The surface this nanobody (VHH) is modelled to cover is a stretch of helices on an ESAT-6-like protein from Oscillospiraceae, where charged and amide side chains mingle with aromatic and aliphatic ones. Every structure and outcome here comes from computation, not measurement.

Target sequence: MAQFEIRPMEMEQTAREIDAKINEWQASVNRLYQYVSELDTMWEGDANDAFNKTFAADRSKYNSLANLMDEYKNAILKAAQEYKIADSESAKKISNT

Starting nanobody: QVQLQESGGGLVQAGDSLRLSCTTSGSTFSRLIMGWFRQAPGEEREFGASISQTGSTNYADSVKGRFTISRDNAKNTVYLQMNSLKAEDTAVYYCAAAYFYPGGHAELWDYWGQGTQVTVSS

Residues are numbered sequentially along each chain, not by an antibody scheme. Substitutions are always in the nanobody, whose binding loops are CDR1, CDR2 and CDR3. Each round is compared with the baseline, the best design so far. The first baseline is the starting nanobody, which has no reliably modelled position on the target.

## Round 1

Does changing arginine 31 to threonine in CDR1 and tyrosine 99 to threonine in CDR3 give a binder at least as good as the baseline? No, it is predicted to fall short. A positive charge and an aromatic ring go together, so neither can be blamed alone. Neither design docks reliably, and both substitutions are dropped.

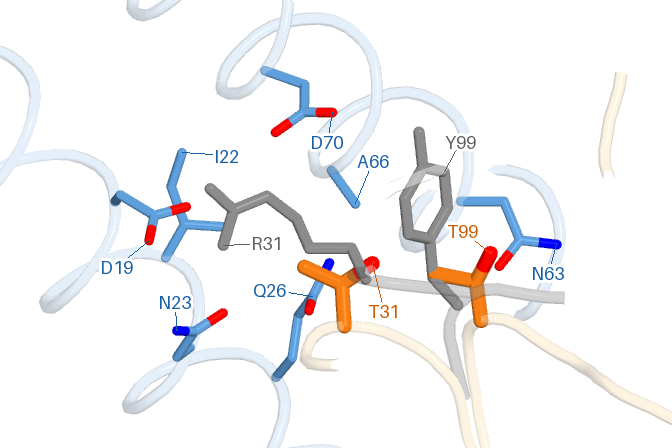
Arginine 31 to threonine and tyrosine 99 to threonine with target Asp19, Gln26 and Asp70; old side chains are gray, new ones orange and target residues blue. Only one of the repeated predictions is pictured each time, with dashes for its possible hydrogen bonds; the text follows the consensus of the predictions, so the two can differ.

## Round 2

What is the expected outcome of phenylalanine 100 to lysine in CDR3? Probably diminished binding, so phenylalanine stays. Replacing a hydrophobic ring with a charged chain may remove useful nonpolar surface, but there are no dependable contacts to confirm this.

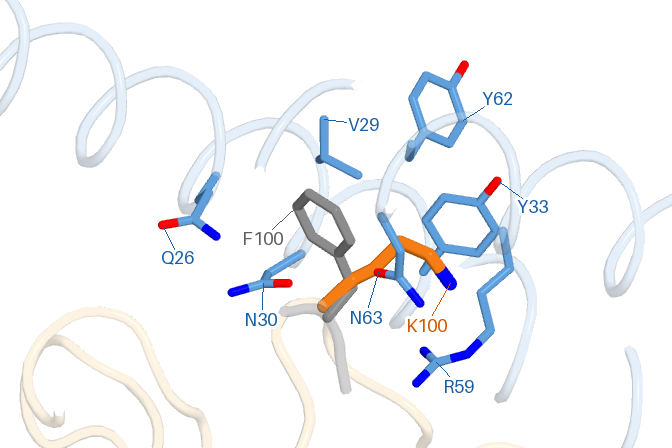
Phenylalanine 100 to lysine with target Val29, Tyr33, Arg59 and Tyr62.

## Round 3

Is glycine 26 to threonine in CDR1, paired with leucine 108 to serine in CDR3, a downgrade? No, it is essentially a lateral move in the prediction. Both positions acquire a small hydroxyl side chain, the binding position remains uncertain, and neither substitution is kept.

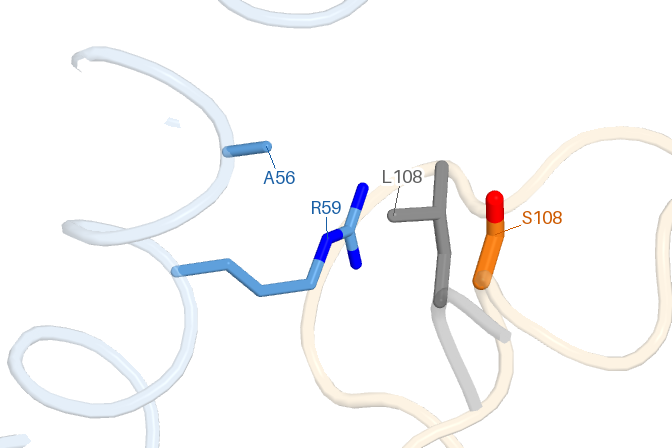
Leucine 108 to serine with target Ala56 and Arg59.

## Round 4

Can threonine 28 to alanine in CDR1 be regarded as beneficial? No, it is computed to be inconsequential and is set aside. Removing the hydroxyl makes little difference to a nanobody that has no settled place on the target.

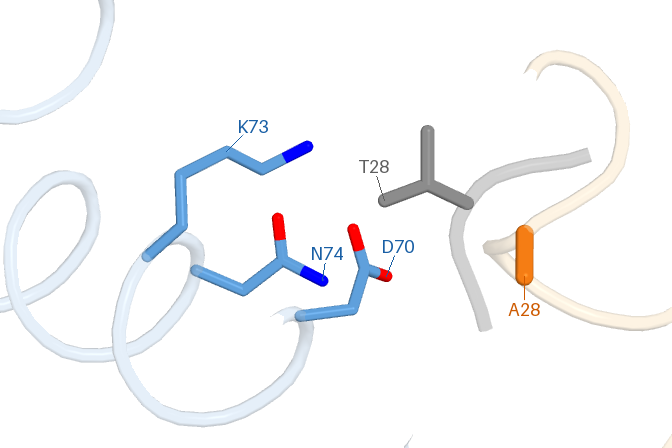
Threonine 28 to alanine with target Asp70, Lys73 and Asn74.

## Round 5

Would serine 27 to aspartate in CDR1, with phenylalanine 100 to isoleucine in CDR3, bind less well than the baseline? No, it is expected to bind about as well, and is not adopted. Isoleucine keeps position 100 hydrophobic, which may be why it fares better than lysine. The second substitution and the uncertain docking make that a tentative reading.

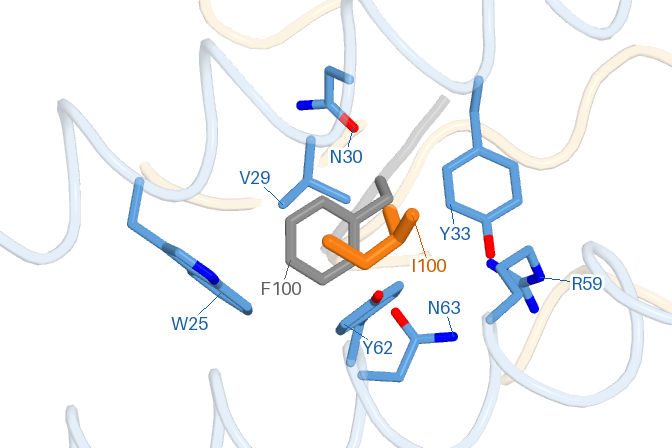
Phenylalanine 100 to isoleucine with target Trp25, Val29 and Tyr62.

## Round 6

Is it true that tyrosine 99 to glycine and glycine 104 to proline, both in CDR3, would impair recognition? Not true; predicted recognition stays steady. One substitution should loosen the backbone and the other stiffen it, but the loop still finds no definite site. The baseline stands.

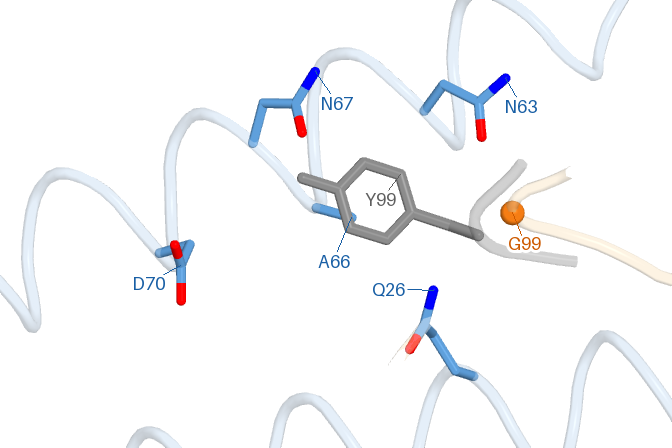
Tyrosine 99 to glycine with target Gln26, Asn63, Asn67 and Asp70.

## Round 7

Does threonine 28 to aspartate clear the bar set by the baseline? Yes, it matches it in the prediction, though a tie is not carried forward. Like alanine, a negative charge at this CDR1 position leaves the docking unresolved.

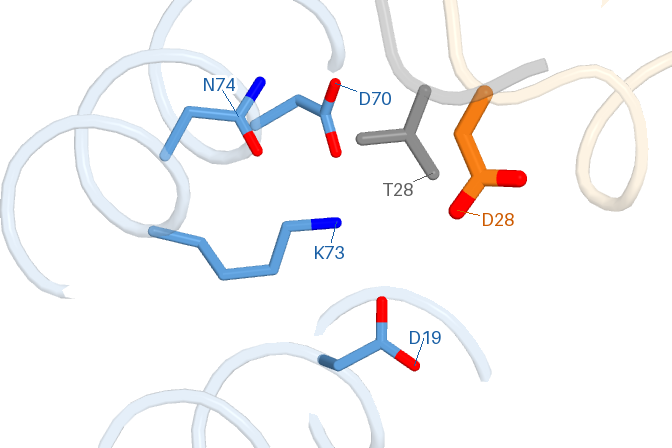
Threonine 28 to aspartate with target Asp70, Lys73 and Asn74.

## Round 8

What should we expect from tyrosine 99 to phenylalanine? Probably unchanged binding. This CDR3 residue keeps its ring and loses only its hydroxyl, with no trustworthy contacts to compare before and after. Tyrosine remains.

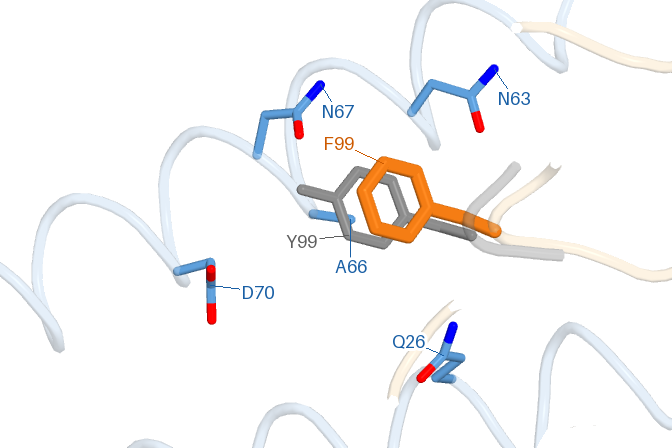
Tyrosine 99 to phenylalanine with target Ala66, Asn67 and Asp70.

## Round 9

Should arginine 31 to glycine be considered a downgrade? Yes, a predicted downgrade, and it is discarded. The model cannot place either design with confidence. Still, this result and round 1 together suggest that CDR1 benefits from a long or positive side chain here.

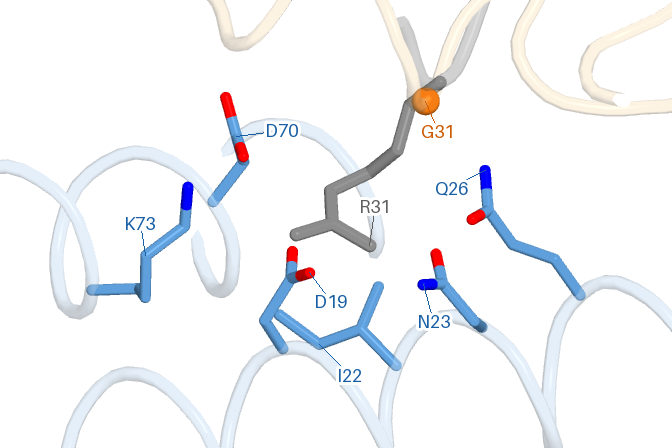
Arginine 31 to glycine with target Asp19, Ile22, Asn23 and Gln26.

## Round 10

Does tyrosine 111 to histidine in CDR3 help engage the target? No, the computed effect is negligible. The smaller, more polar ring brings no clear binding arrangement, so the starting nanobody is still the baseline.

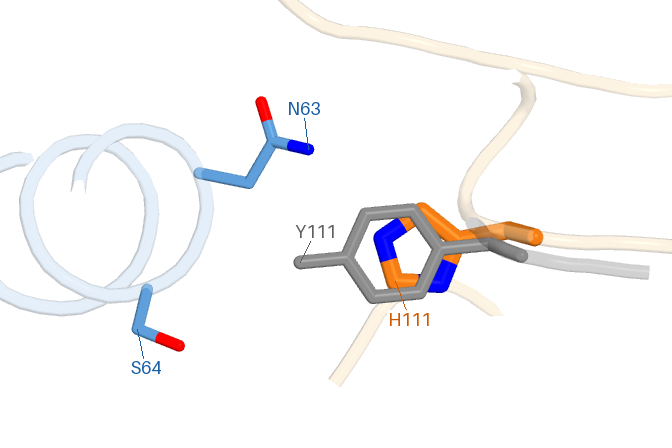
Tyrosine 111 to histidine with target Asn63 and Ser64.

## Round 11

Would arginine 31 to lysine bind less well than the baseline? No, it is predicted to bind far better, and it becomes the new baseline.

The nanobody now takes up a defined position. Its Lys31 forms a salt bridge with target Asp19 and hydrogen-bonds to that residue's backbone. It also lies against target Ile22, hydrogen-bonds to Asn23 and uses its own backbone to bond with Gln26.

Arginine is positive too, so charge alone cannot explain the gain. Lysine's compact amino group may fit among these polar partners better than arginine's broad, flat tip, while glycine and threonine would offer neither the charge nor the reach.

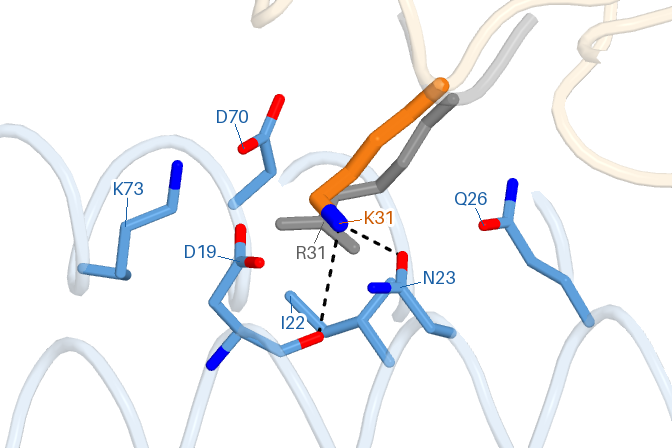
Arginine 31 to lysine with target Asp19, Ile22, Asn23 and Gln26.

## Round 12

Would glycine 104 to alanine and aspartate 110 to alanine, both in CDR3, impair recognition? No, recognition is expected to improve, and both are carried forward.

Position 104 makes no lasting contact with the target in either form, and position 110 rests against target Asn63 before and after. Elsewhere, the nanobody's Lys31 gains packing on target Asp19, while its Thr28 loses a backbone hydrogen bond to target Asp70.

These contacts do not readily explain the gain. Alanine might steady the loop at 104, or shedding a charge might help at 110, but neither is tested alone.

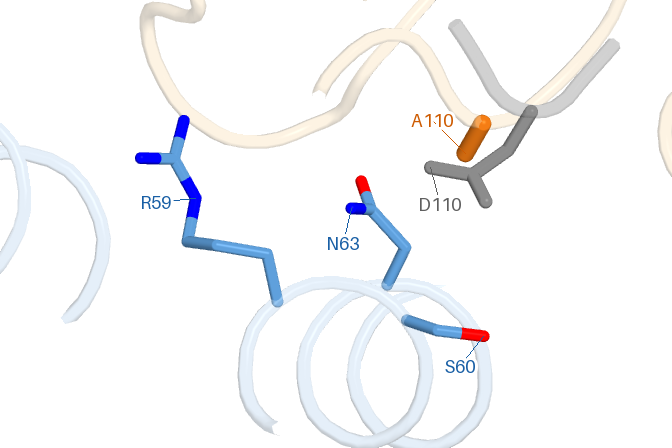
Aspartate 110 to alanine with target Arg59, Ser60 and Asn63.

## Round 13

Do tyrosine 101 to asparagine, proline 102 to serine and histidine 105 to lysine, all in CDR3, at least equal the baseline? Yes, they are predicted to surpass it, and all three join the baseline.

The nanobody's Asn101 keeps the tyrosine's backbone hydrogen bonds to target Asn30 and Arg59 and its packing on Tyr33, and now packs on Asn30 as well. Where proline only grazed target Tyr33 and Arg59, the new Ser102 hydrogen-bonds to Arg59. At 105, histidine's hydrogen bond to target Tyr33 gives way to a salt bridge from lysine to target Asp40.

The loop seems better matched to its polar surroundings, although the credit cannot be divided among the substitutions.

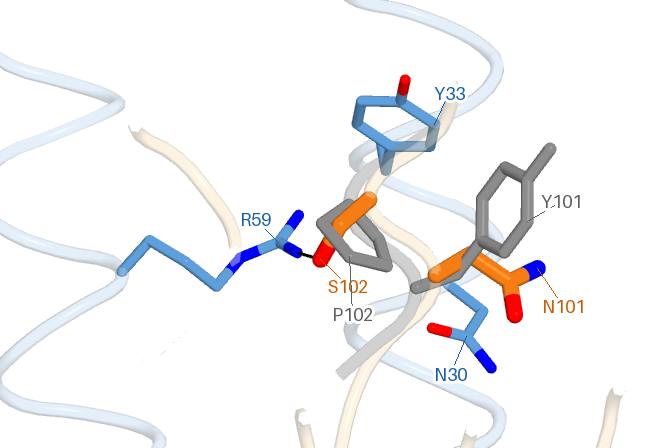
Tyrosine 101 to asparagine and proline 102 to serine with target Asn30, Tyr33 and Arg59.

## Round 14

What is the expected outcome of threonine 54 to arginine and serine 56 to glycine in CDR2, with leucine 108 to glutamate in CDR3? Probably unchanged binding, so none is kept.

Neither CDR2 position holds a contact before or after. The nanobody's Leu108 packs on target Tyr33, Phe55, Ala56 and Arg59, whereas glutamate keeps only Arg59. Nearby, the nanobody's Phe100 trades packing on target Arg59 for Tyr33. Its Asn101 gains a hydrogen bond to target Asn30, and its Ser102 loses the one to Arg59. These gains and losses may roughly cancel.

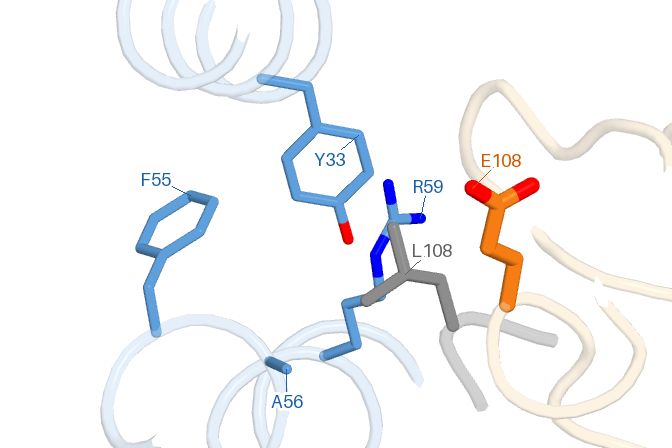
Leucine 108 to glutamate with target Tyr33, Phe55, Ala56 and Arg59.

## Round 15

Is the CDR1 combination of serine 27 to glutamate, threonine 28 to arginine and lysine 31 to asparagine a downgrade? Yes, a large predicted downgrade, and it is rejected.

The variant no longer docks reliably. In the baseline, Ser27 only brushes target Asn67, Asp70 and Asn74, but Thr28 hydrogen-bonds to target Asp70, Lys73 and Asn74, and Lys31 holds its salt bridge to target Asp19. Short, neutral asparagine cannot make that bridge, which makes it a likely cause given round 11. A bulky arginine at 28 or the new charge at 27 could also contribute.

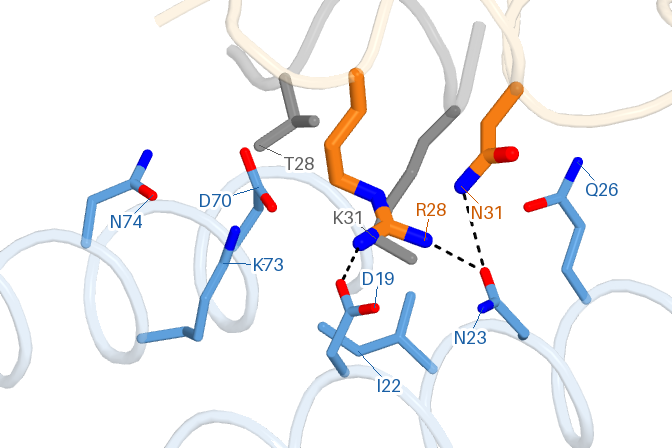
Threonine 28 to arginine and lysine 31 to asparagine with target Asp19, Asn23, Asp70 and Lys73.

## Round 16

Is leucine 108 to glutamate beneficial on its own? No, it is computed to be inconsequential, and leucine stays. Glutamate again touches only target Arg59, and the nanobody's Phe100, Asn101 and Ser102 shift contacts as in round 14, so those shifts trace to this substitution. Leucine's wider hydrophobic packing appears dispensable. Although glutamate and arginine carry opposite charges, no salt bridge is modelled.

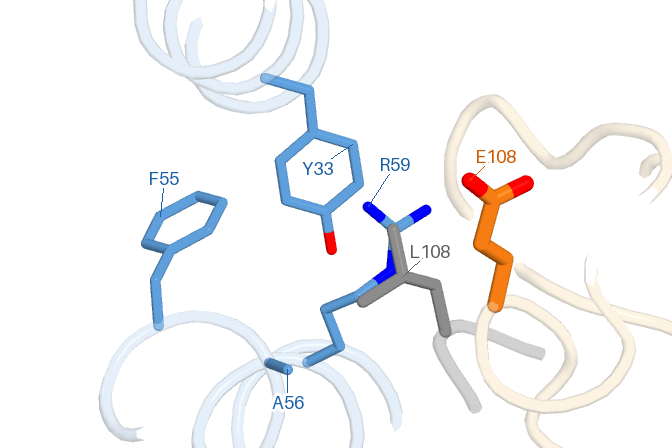
Leucine 108 to glutamate with target Tyr33, Phe55, Ala56 and Arg59.

## Round 17

Would serine 52 to asparagine in CDR2, with leucine 108 to glutamate, bind less well? No, about as well by prediction, and the baseline is retained. Neither residue at 52 engages the target steadily. Glutamate and its neighbours behave as before, except that the nanobody's Ser102 keeps its hydrogen bond to target Arg59. Keeping that bond brings no evident advantage.

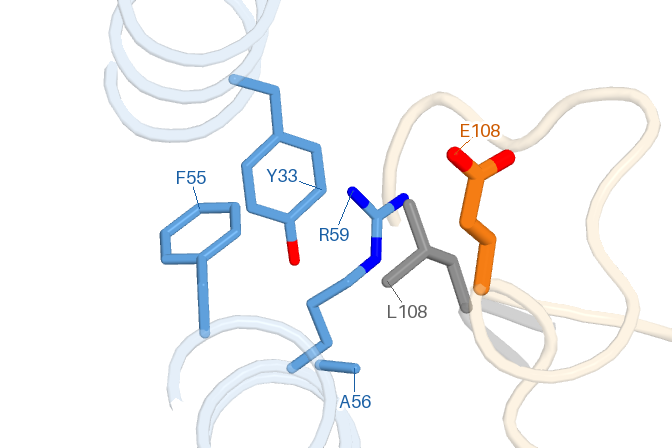
Leucine 108 to glutamate with target Tyr33, Phe55, Ala56 and Arg59.

## Round 18

Is it true that serine 56 to glycine, with leucine 108 to glutamate, would impair recognition? Not true; modelled recognition holds steady, and neither is adopted. The contacts change just as they do with glutamate alone. Removing the CDR2 side chain probably costs nothing because it has no persistent partner on the target.

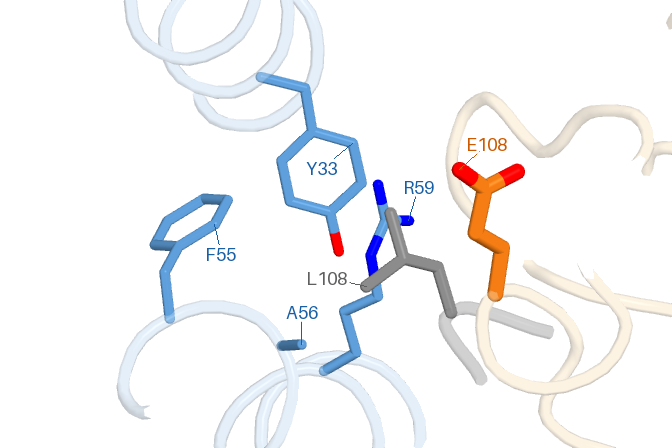
Leucine 108 to glutamate with target Tyr33, Phe55, Ala56 and Arg59.

## Round 19

Do asparagine 101 to methionine and alanine 110 to serine, both in CDR3, meet the baseline's standard? Yes, they are predicted to match it, without replacing it. Methionine preserves the backbone hydrogen bonds to target Asn30 and Arg59 and the packing on Asn30 and Tyr33. Tyrosine made the same bonds, suggesting that position 101 works largely through its backbone. Serine at 110 still packs on target Asn63 and adds a hydrogen bond to it, with no net gain for the pair.

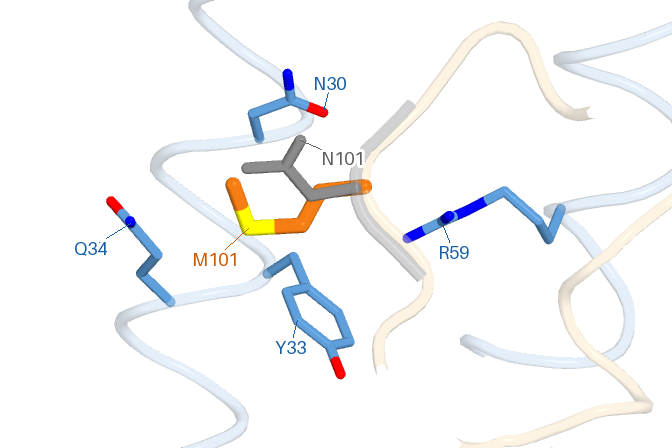
Asparagine 101 to methionine and alanine 110 to serine are tried together, and the close-up shows the first with target Asn30, Tyr33 and Arg59.

## What the target wants from a binder

The best design is the baseline from round 13, which differs from the start by Lys31, Asn101, Ser102, Ala104, Lys105 and Ala110. It is predicted to bind far better than the starting nanobody, with moderate confidence in the modelled interface.

Final nanobody: QVQLQESGGGLVQAGDSLRLSCTTSGSTFSKLIMGWFRQAPGEEREFGASISQTGSTNYADSVKGRFTISRDNAKNTVYLQMNSLKAEDTAVYYCAAAYFNSGAKAELWAYWGQGTQVTVSS

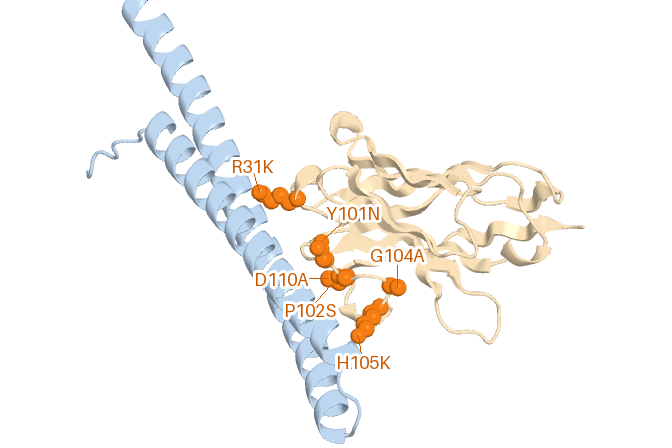
The whole final complex, with the target pale blue, the nanobody pale orange and side chains that differ from the start as orange spheres.

Above all, the predictions favor lysine at nanobody position 31, reaching target Asp19 and Asn23. Also in CDR1, the small, polar Thr28 suits target Asp70, Lys73 and Asn74. The backbones of the nanobody's Gln1 and Gly26 add hydrogen bonds to target Asn67.

In CDR3, they favor a hydrophobic residue at 100, where phenylalanine packs among target Trp25, Gln26, Val29, Arg59, Tyr62, Asn63 and Ala66. The nanobody's Tyr99 packs on and hydrogen-bonds to target Asn67 and Asp70, and its Tyr111 meets target Asn63. Positions 99, 100 and 111 are varied only before docking settles, so their preferences are less certain.

Asn101, Ser102 and Lys105 are favored as a group, with the hydroxyl bonding to target Arg59 and the positive charge pairing with target Asp40. The alanines at 104 and 110 are likewise favored as a pair. There is latitude at 101, 108 and 110, and the CDR2 substitutions tried offer no predicted benefit.

The predictions argue against lysine at 100, against remodelling positions 27, 28 and 31 as in round 15, and most of all against giving up Lys31, even for arginine.